The target was an RNase H family protein from Clostridium scindens.

Target sequence: MYEIHIFTSVDSANTRKSKKTYQYRLTWKKEVREGTGEIEGTLHEATLQALVEAMRRINQSCKIHIHSGDRYVLNMIDSQLDRWAGNGFRTAKGEPVQSKGLWEELWRLAKGQLIITEKGE

Starting minibinder sequence: SAKEKLEKYKTAAQFYANDAVFDYIYDYGISKKIDPKKLDKLIKKKKETKKAIEAAKSEDEVLDLIKGFFKEAEKAGVPIDQSKSPEKALQ

This is the structural model for those sequences.
Amino acid sequence: MYEIHIFTSVDSANTRKSKKTYQYRLTWKKEVREGTGEIEGTLHEATLQALVEAMRRINQSCKIHIHSGDRYVLNMIDSQLDRWAGNGFRTAKGEPVQSKGLWEELWRLAKGQLIITEKGE
Amino acid sequence: SAKEKLEKYKTAAQFYANDAVFDYIYDYGISKKIDPKKLDKLIKKKKETKKAIEAAKSEDEVLDLIKGFFKEAEKAGVPIDQSKSPEKALQ
């Protein structure tokens, strides 16, 4: 069973929609893989995009440690993702959750994975 | 070592708990036929069980936790393969 660490970063803490540059890094054993991209979106959408792209590069069941400064995204992974998957990714009012497409993709990519959020120091 | 064996057992149990209900949770979101209160209870039980597994001090404790989770999953309507047992899955 591989143990993989994913690190994400975004070039801006601005939560408003704007052009964001995101990066991710995957590490396991002595290996490193990196990626970068741009998105017109919120901080959280950029973080989610980075996570989705990182997860797509994993081709086997792993224990995955997610490191990110985006505490909101990590908290939603821990507290809401199962509930959203179970209710069609909708709010209590019945509207699609913000960034539903990215959250749904993250859910699909999580199949067969053990995800641990790292809310480090 | 015994400590390393326990940690591997815990990791396997965590995967087993996730896999057992993954499709059921999403299938509810598509079909909307499952009682939302039962689904919410199952999600909470999964979270509680995974946390308790982290704190467990023996393989027997982990096995008991998984058995308890599967009893709640059956109450919620999750199709559990009766030919499989937690003991066999966690060997």

All structures and binding changes described here were computed predictions, not measurements.

## Design 1

Following p.Asp23Trp in the binder, predicted binding to the target was reduced. Asp23, in helix 1, had formed a salt bridge with target Lys111, whereas tryptophan found no lasting partner. Binder Tyr26 also lost its hydrogen bond to target Glu104. An acid probably suited the lysine better than an uncharged ring, and the starting sequence remained the working design.

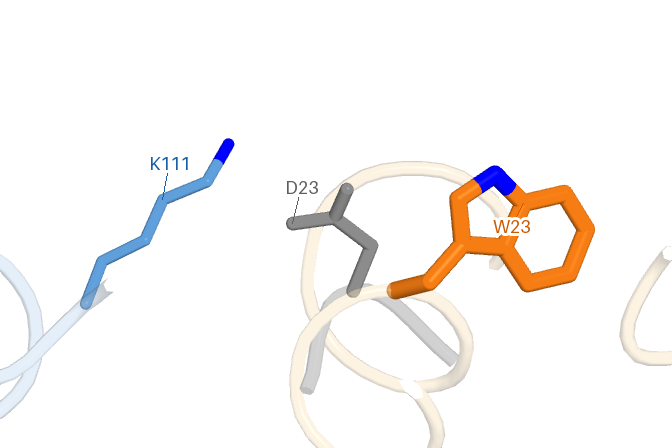
p.Asp23Trp near target Lys111, with the old side chain gray, the new one orange and the target blue. Only one of the repeated predictions is pictured each time, with dashes for its possible hydrogen bonds; some don't hold up in repeat predictions, and the text doesn't count them.

## Design 2

The mutation p.Ile43Lys made predicted binding much weaker. Ile43, in helix 2, had packed against target Asp82 and Arg83, but the variant could not be placed reliably on the target. The site probably favored a nonpolar side chain against the stems of these residues over a positive charge beside the arginine.

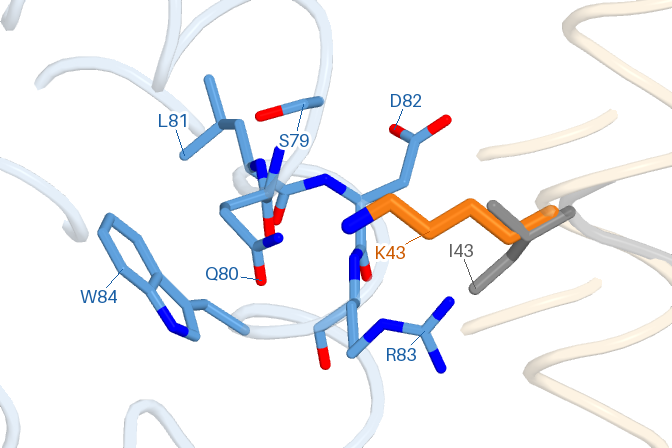
p.Ile43Lys laid onto the earlier pose, near target Asp82 and Arg83.

## Design 3

The modelled grip of the p.Gly29Val variant loosened. Gly29, in helix 1, had shared a backbone hydrogen bond with target Gly86; valine only grazed target Ala85 and Gly86. Adding a side chain probably hindered the close approach of the two backbones.

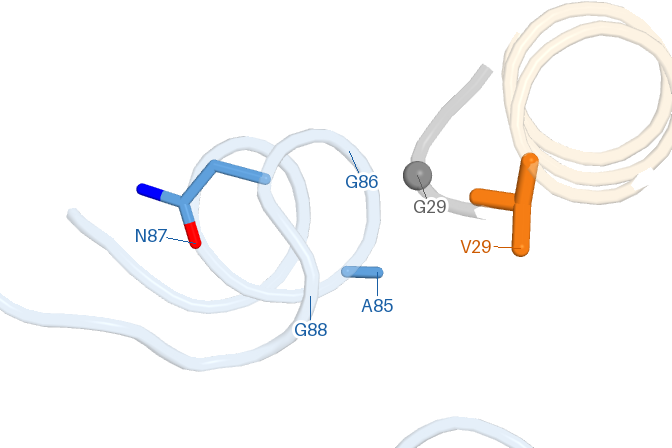
p.Gly29Val beside target Ala85 to Gly88.

## Design 4

With p.Asn18His/p.Ile25Leu/p.Gly29Asn, the predicted complex weakened. In helix 1, His18 gained hydrogen bonds to the backbone of target Ala110 and Gln113, and Leu25 preserved isoleucine's packing on target Asp82, Ala85 and Trp107. Asn29, like valine, lacked the backbone bond to target Gly86. That loss may have contributed, although the mutations were not separated.

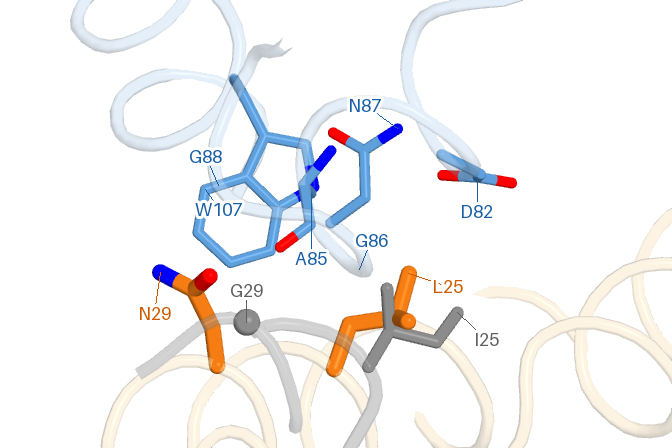
p.Ile25Leu and p.Gly29Asn near target Asp82, Ala85, Gly86 and Trp107.

## Design 5

Predicted affinity for p.Tyr28Trp/p.Leu39Trp/p.Ile43Met was compromised. Trp28, in helix 1, gave up tyrosine's contact with target Gly86. In helix 2, Trp39 kept leucine's packing on that glycine, reached target Arg83 and hydrogen-bonded to the backbone of target Asp82, while Met43 retained isoleucine's partners. The salt bridge from binder Asp23 to target Lys111 disappeared, suggesting that the larger residues had shifted the fit.

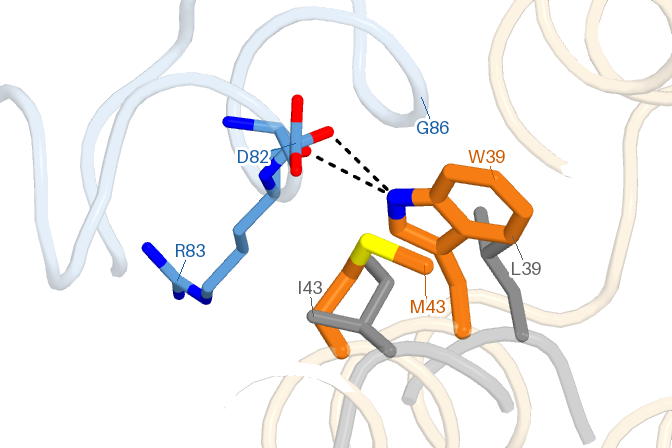
p.Leu39Trp and p.Ile43Met near target Asp82, Arg83 and Gly86.

## Design 6

Following p.Ile30Lys, predicted binding was enhanced, and this variant became the working design. Neither residue at this helix 1 position touched the target consistently. Elsewhere, binder Thr11 gained packing on target Met1, and binder Ile25 on target Gly86. Other contacts lapsed, including the bond from binder Tyr26 to target Glu104, which therefore appeared dispensable. The contacts did not clearly explain the improvement.

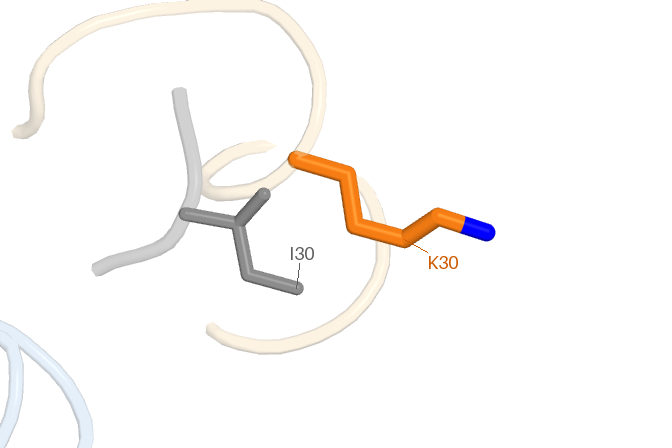
p.Ile30Lys, with no target residue close enough to be drawn.

## Design 7

The combination p.Gln14Met/p.Phe22Tyr/p.Pro36Lys made little difference to predicted binding and was not retained. In helix 1, Met14 packed on target Leu114 as glutamine had. Tyr22 kept phenylalanine's packing on target Trp107 and Lys111 and added hydrogen bonds to Trp107, but binder Tyr26 stopped packing on that tryptophan. Position 36, in helix 2, stayed clear of the target. Gains and losses may have offset each other.

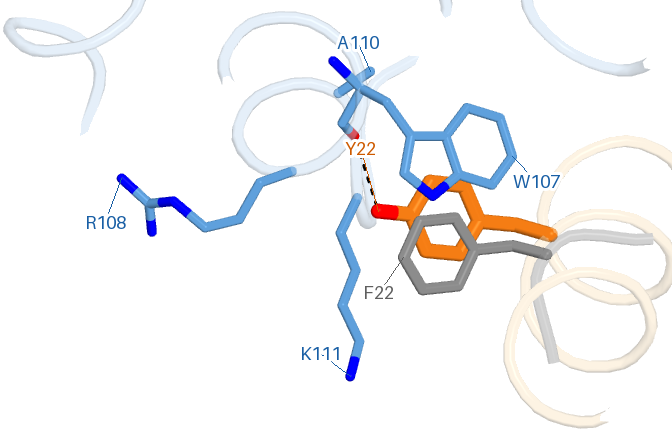
p.Phe22Tyr near target Trp107, Arg108, Ala110 and Lys111.

## Design 8

The predicted grip of the p.Lys46Ala variant loosened sharply. Lys46, in helix 2, had formed a salt bridge with target Asp82, and without it no dependable binding arrangement emerged. Alanine offered neither the charge nor the reach, suggesting that this pair anchored the helix.

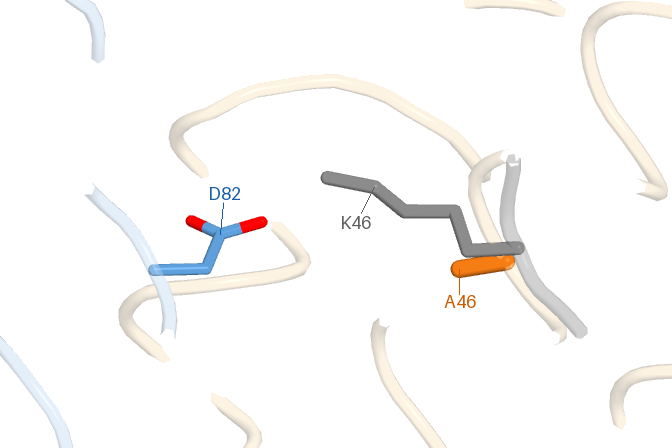
p.Lys46Ala laid onto the earlier pose, near target Asp82.

## Design 9

Owing to p.Tyr26Ile, the modelled complex weakened greatly. Tyr26 had packed against target Trp107, whereas the isoleucine variant's position on the target was uncertain. A short, branched side chain probably could not replace the broad aromatic surface, despite being hydrophobic.

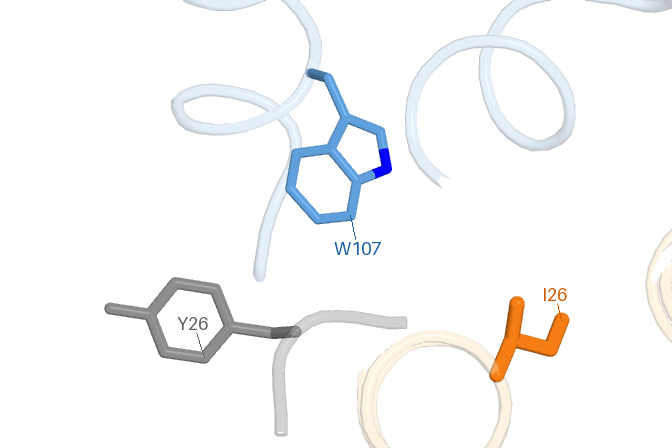
p.Tyr26Ile laid onto the earlier pose, near target Trp107.

## Design 10

Predicted affinity for p.Asp23Ile/p.Ile34Ala/p.Lys50Arg was lower. Ile23 could not maintain the salt bridge to target Lys111, and loop position 34 made no persistent contact before or after. In helix 2, Lys50 had only brushed target Leu114, while arginine hydrogen-bonded to the backbone of target Ile115. The decline despite this new bond was consistent with a need for Asp23, as in design 1.

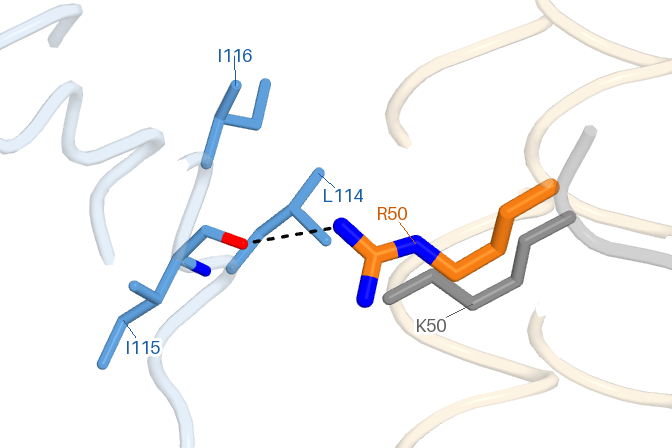
p.Lys50Arg near target Leu114, Ile115 and Ile116.

## Design 11

Following p.Ile25Asp, predicted binding was greatly reduced. Ile25 had nestled against target Asp82, Ala85, Gly86 and Trp107, but the variant yielded no trustworthy bound structure. Aspartate probably paid for burying a charge against nonpolar groups and close to another acid.

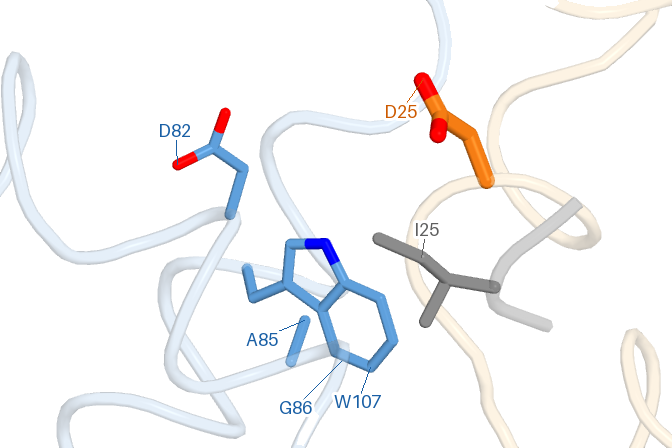
p.Ile25Asp near target Asp82, Ala85, Gly86 and Trp107.

## Design 12

The combination p.Phe15Ile/p.Lys37Ala/p.Phe70Arg made predicted binding stronger and joined Lys30 in the working design. Ile15, in helix 1, kept phenylalanine's contacts with target Met1, Gly112, Gln113 and Leu114. Nearby, binder Thr11 gained packing on target Leu114, and binder Asp19 bonded to the backbone of target Gly112. The smaller side chain may have let the helix settle closer. However, positions 37 (helix 2) and 70 (helix 3), although without stable target contacts, could also have contributed.

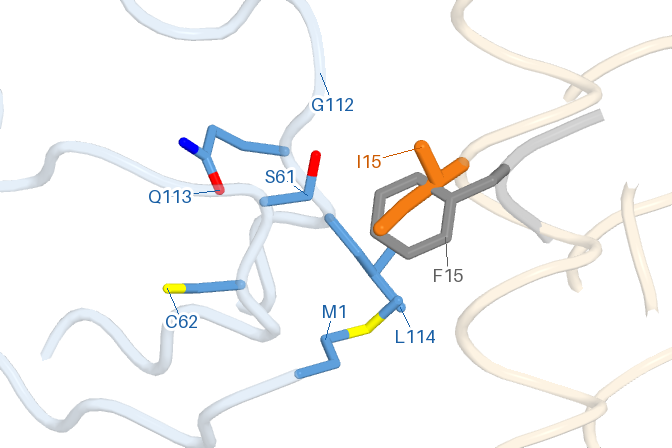
p.Phe15Ile near target Met1, Cys62 and Gly112 to Leu114.

## Design 13

The modelled grip of the p.Leu39Tyr variant loosened markedly. Tyrosine still packed on target Gly86, as leucine had, but binder Tyr26 lost its packing on target Trp107. The ring may have displaced the binder, although bulk alone was an incomplete explanation: design 5 had carried tryptophan here, among other mutations, with a milder predicted decline.

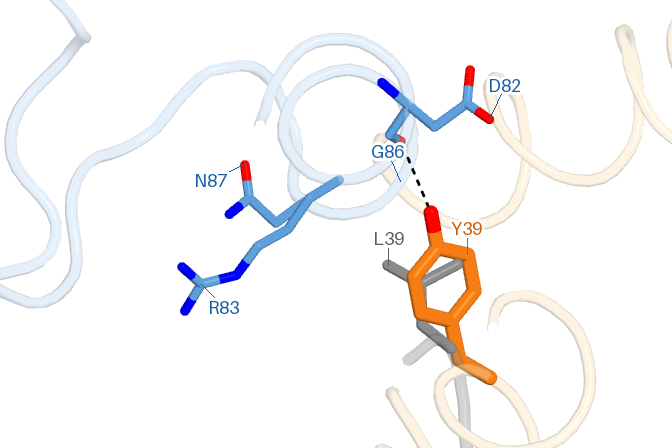
p.Leu39Tyr near target Asp82, Arg83, Gly86 and Asn87.

## Design 14

With p.Pro36Lys, the predicted complex held about as before, and the mutation was not adopted. Neither residue engaged the target, as in design 7. Binder Ile25 and Ile34 gained packing on target Asp82 and Gly86, respectively, while binder Lys84 came near the like-charged target Lys111, with no evident net effect.

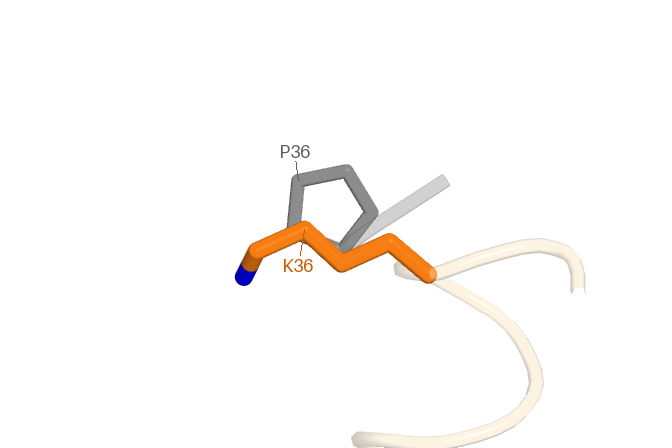
p.Pro36Lys, with no target residue within drawing range.

## Design 15

Predicted affinity for p.Lys47Glu was essentially unaltered, and the working design kept lysine. Lys47, in helix 2, had hydrogen-bonded to the backbone of target Asp78, whereas glutamate made no sustained contact. Tolerance of this charge reversal suggested that the bond contributed little, unlike the salt bridge of neighboring Lys46.

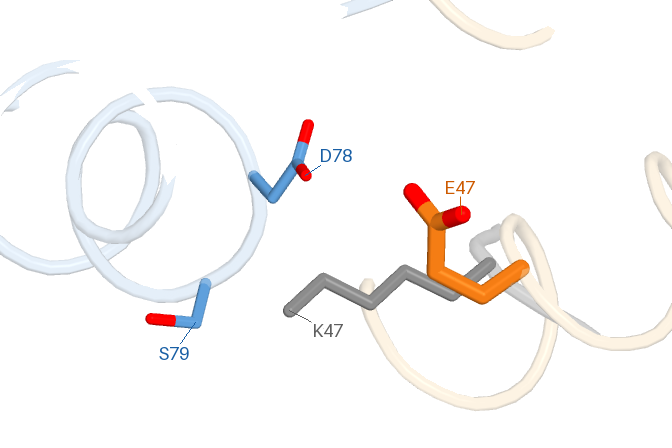
p.Lys47Glu near target Asp78 and Ser79.

## Design 16

Following p.Ala12Ile/p.Tyr26Met/p.Gly29Leu, predicted binding was reduced. In the working design, Tyr26 hydrogen-bonded to target Glu104 and Arg108 and packed on Glu104 and Trp107; methionine kept only the tryptophan contact. Before and after, position 12 merely skimmed target Met1, and position 29 the region around target Gly86. Losing tyrosine's ring and hydroxyl was a plausible cause, but a side chain at position 29 had also been unfavorable.

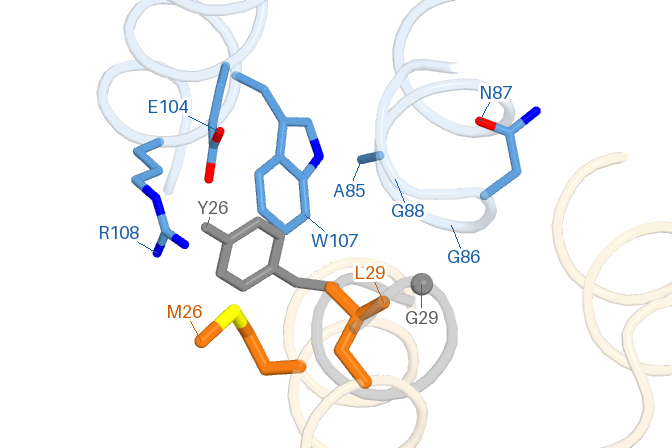
p.Tyr26Met and p.Gly29Leu near target Ala85, Gly86, Glu104, Trp107 and Arg108.

## Design 17

The combination p.Ile25Leu/p.Leu39Met/p.Ile43Ala made predicted binding far weaker. Leu25 stayed on target Trp107 while exchanging target Ala85 for Gly86, and Met39 kept leucine's contact with that glycine. Ala43 no longer reached target Asp82 or Arg83, and binder Lys47 lost its bond to target Asp78. Missing packing at position 43 was the likeliest cause, although it was not isolated.

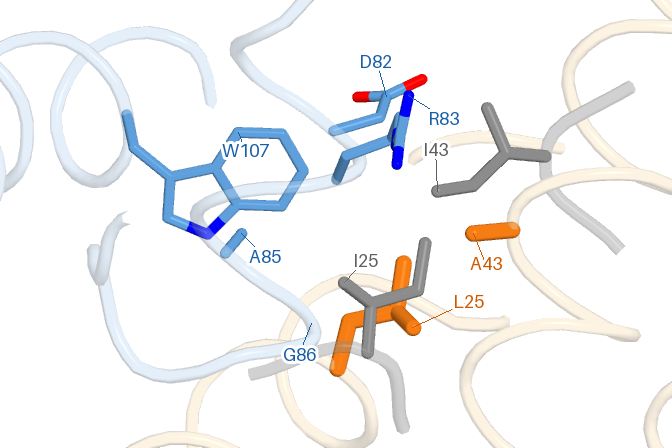
p.Ile25Leu and p.Ile43Ala near target Asp82, Arg83, Ala85, Gly86 and Trp107.

## Final design and target preferences

Design 12 was the best overall, carrying p.Phe15Ile/p.Ile30Lys/p.Lys37Ala/p.Phe70Arg. Its interface was modelled with confidence, and its predicted binding was far stronger than that of the starting sequence.

Final sequence: SAKEKLEKYKTAAQIYANDAVFDYIYDYGKSKKIDPAKLDKLIKKKKETKKAIEAAKSEDEVLDLIKGFRKEAEKAGVPIDQSKSPEKALQ

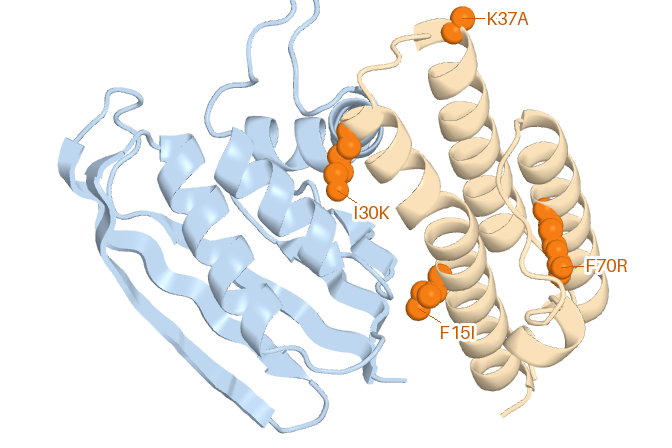
The final complex, with the target pale blue, the binder pale orange and side chains that differ from the start as orange spheres.

In binder helix 1, the predictions favored covering target Trp107 with an aromatic residue at 22, a hydrophobic one at 25 and tyrosine at 26, alongside an acid at 23 for target Lys111. Glycine was preferred at 29, near target Gly86. Isoleucine at 15 suited target Met1 and Gly112 to Leu114, although it was tested only in combination.

In helix 2, they favored leucine at 39 against target Gly86, isoleucine at 43 against target Asp82 and Arg83, and lysine at 46 paired with Asp82. Binder Asp40 formed a salt bridge with target Arg83 but was never varied. Positions 36 and 47 tolerated substitution, and lysine at 30 helped without directly engaging the target.

The predictions disfavored charge at 25 or 43, aromatic rings at 39, side chains at 29, and loss of Asp23, Tyr26 or Lys46. New hydrogen bonds did not make up for disturbing these core packing contacts and charge pairs.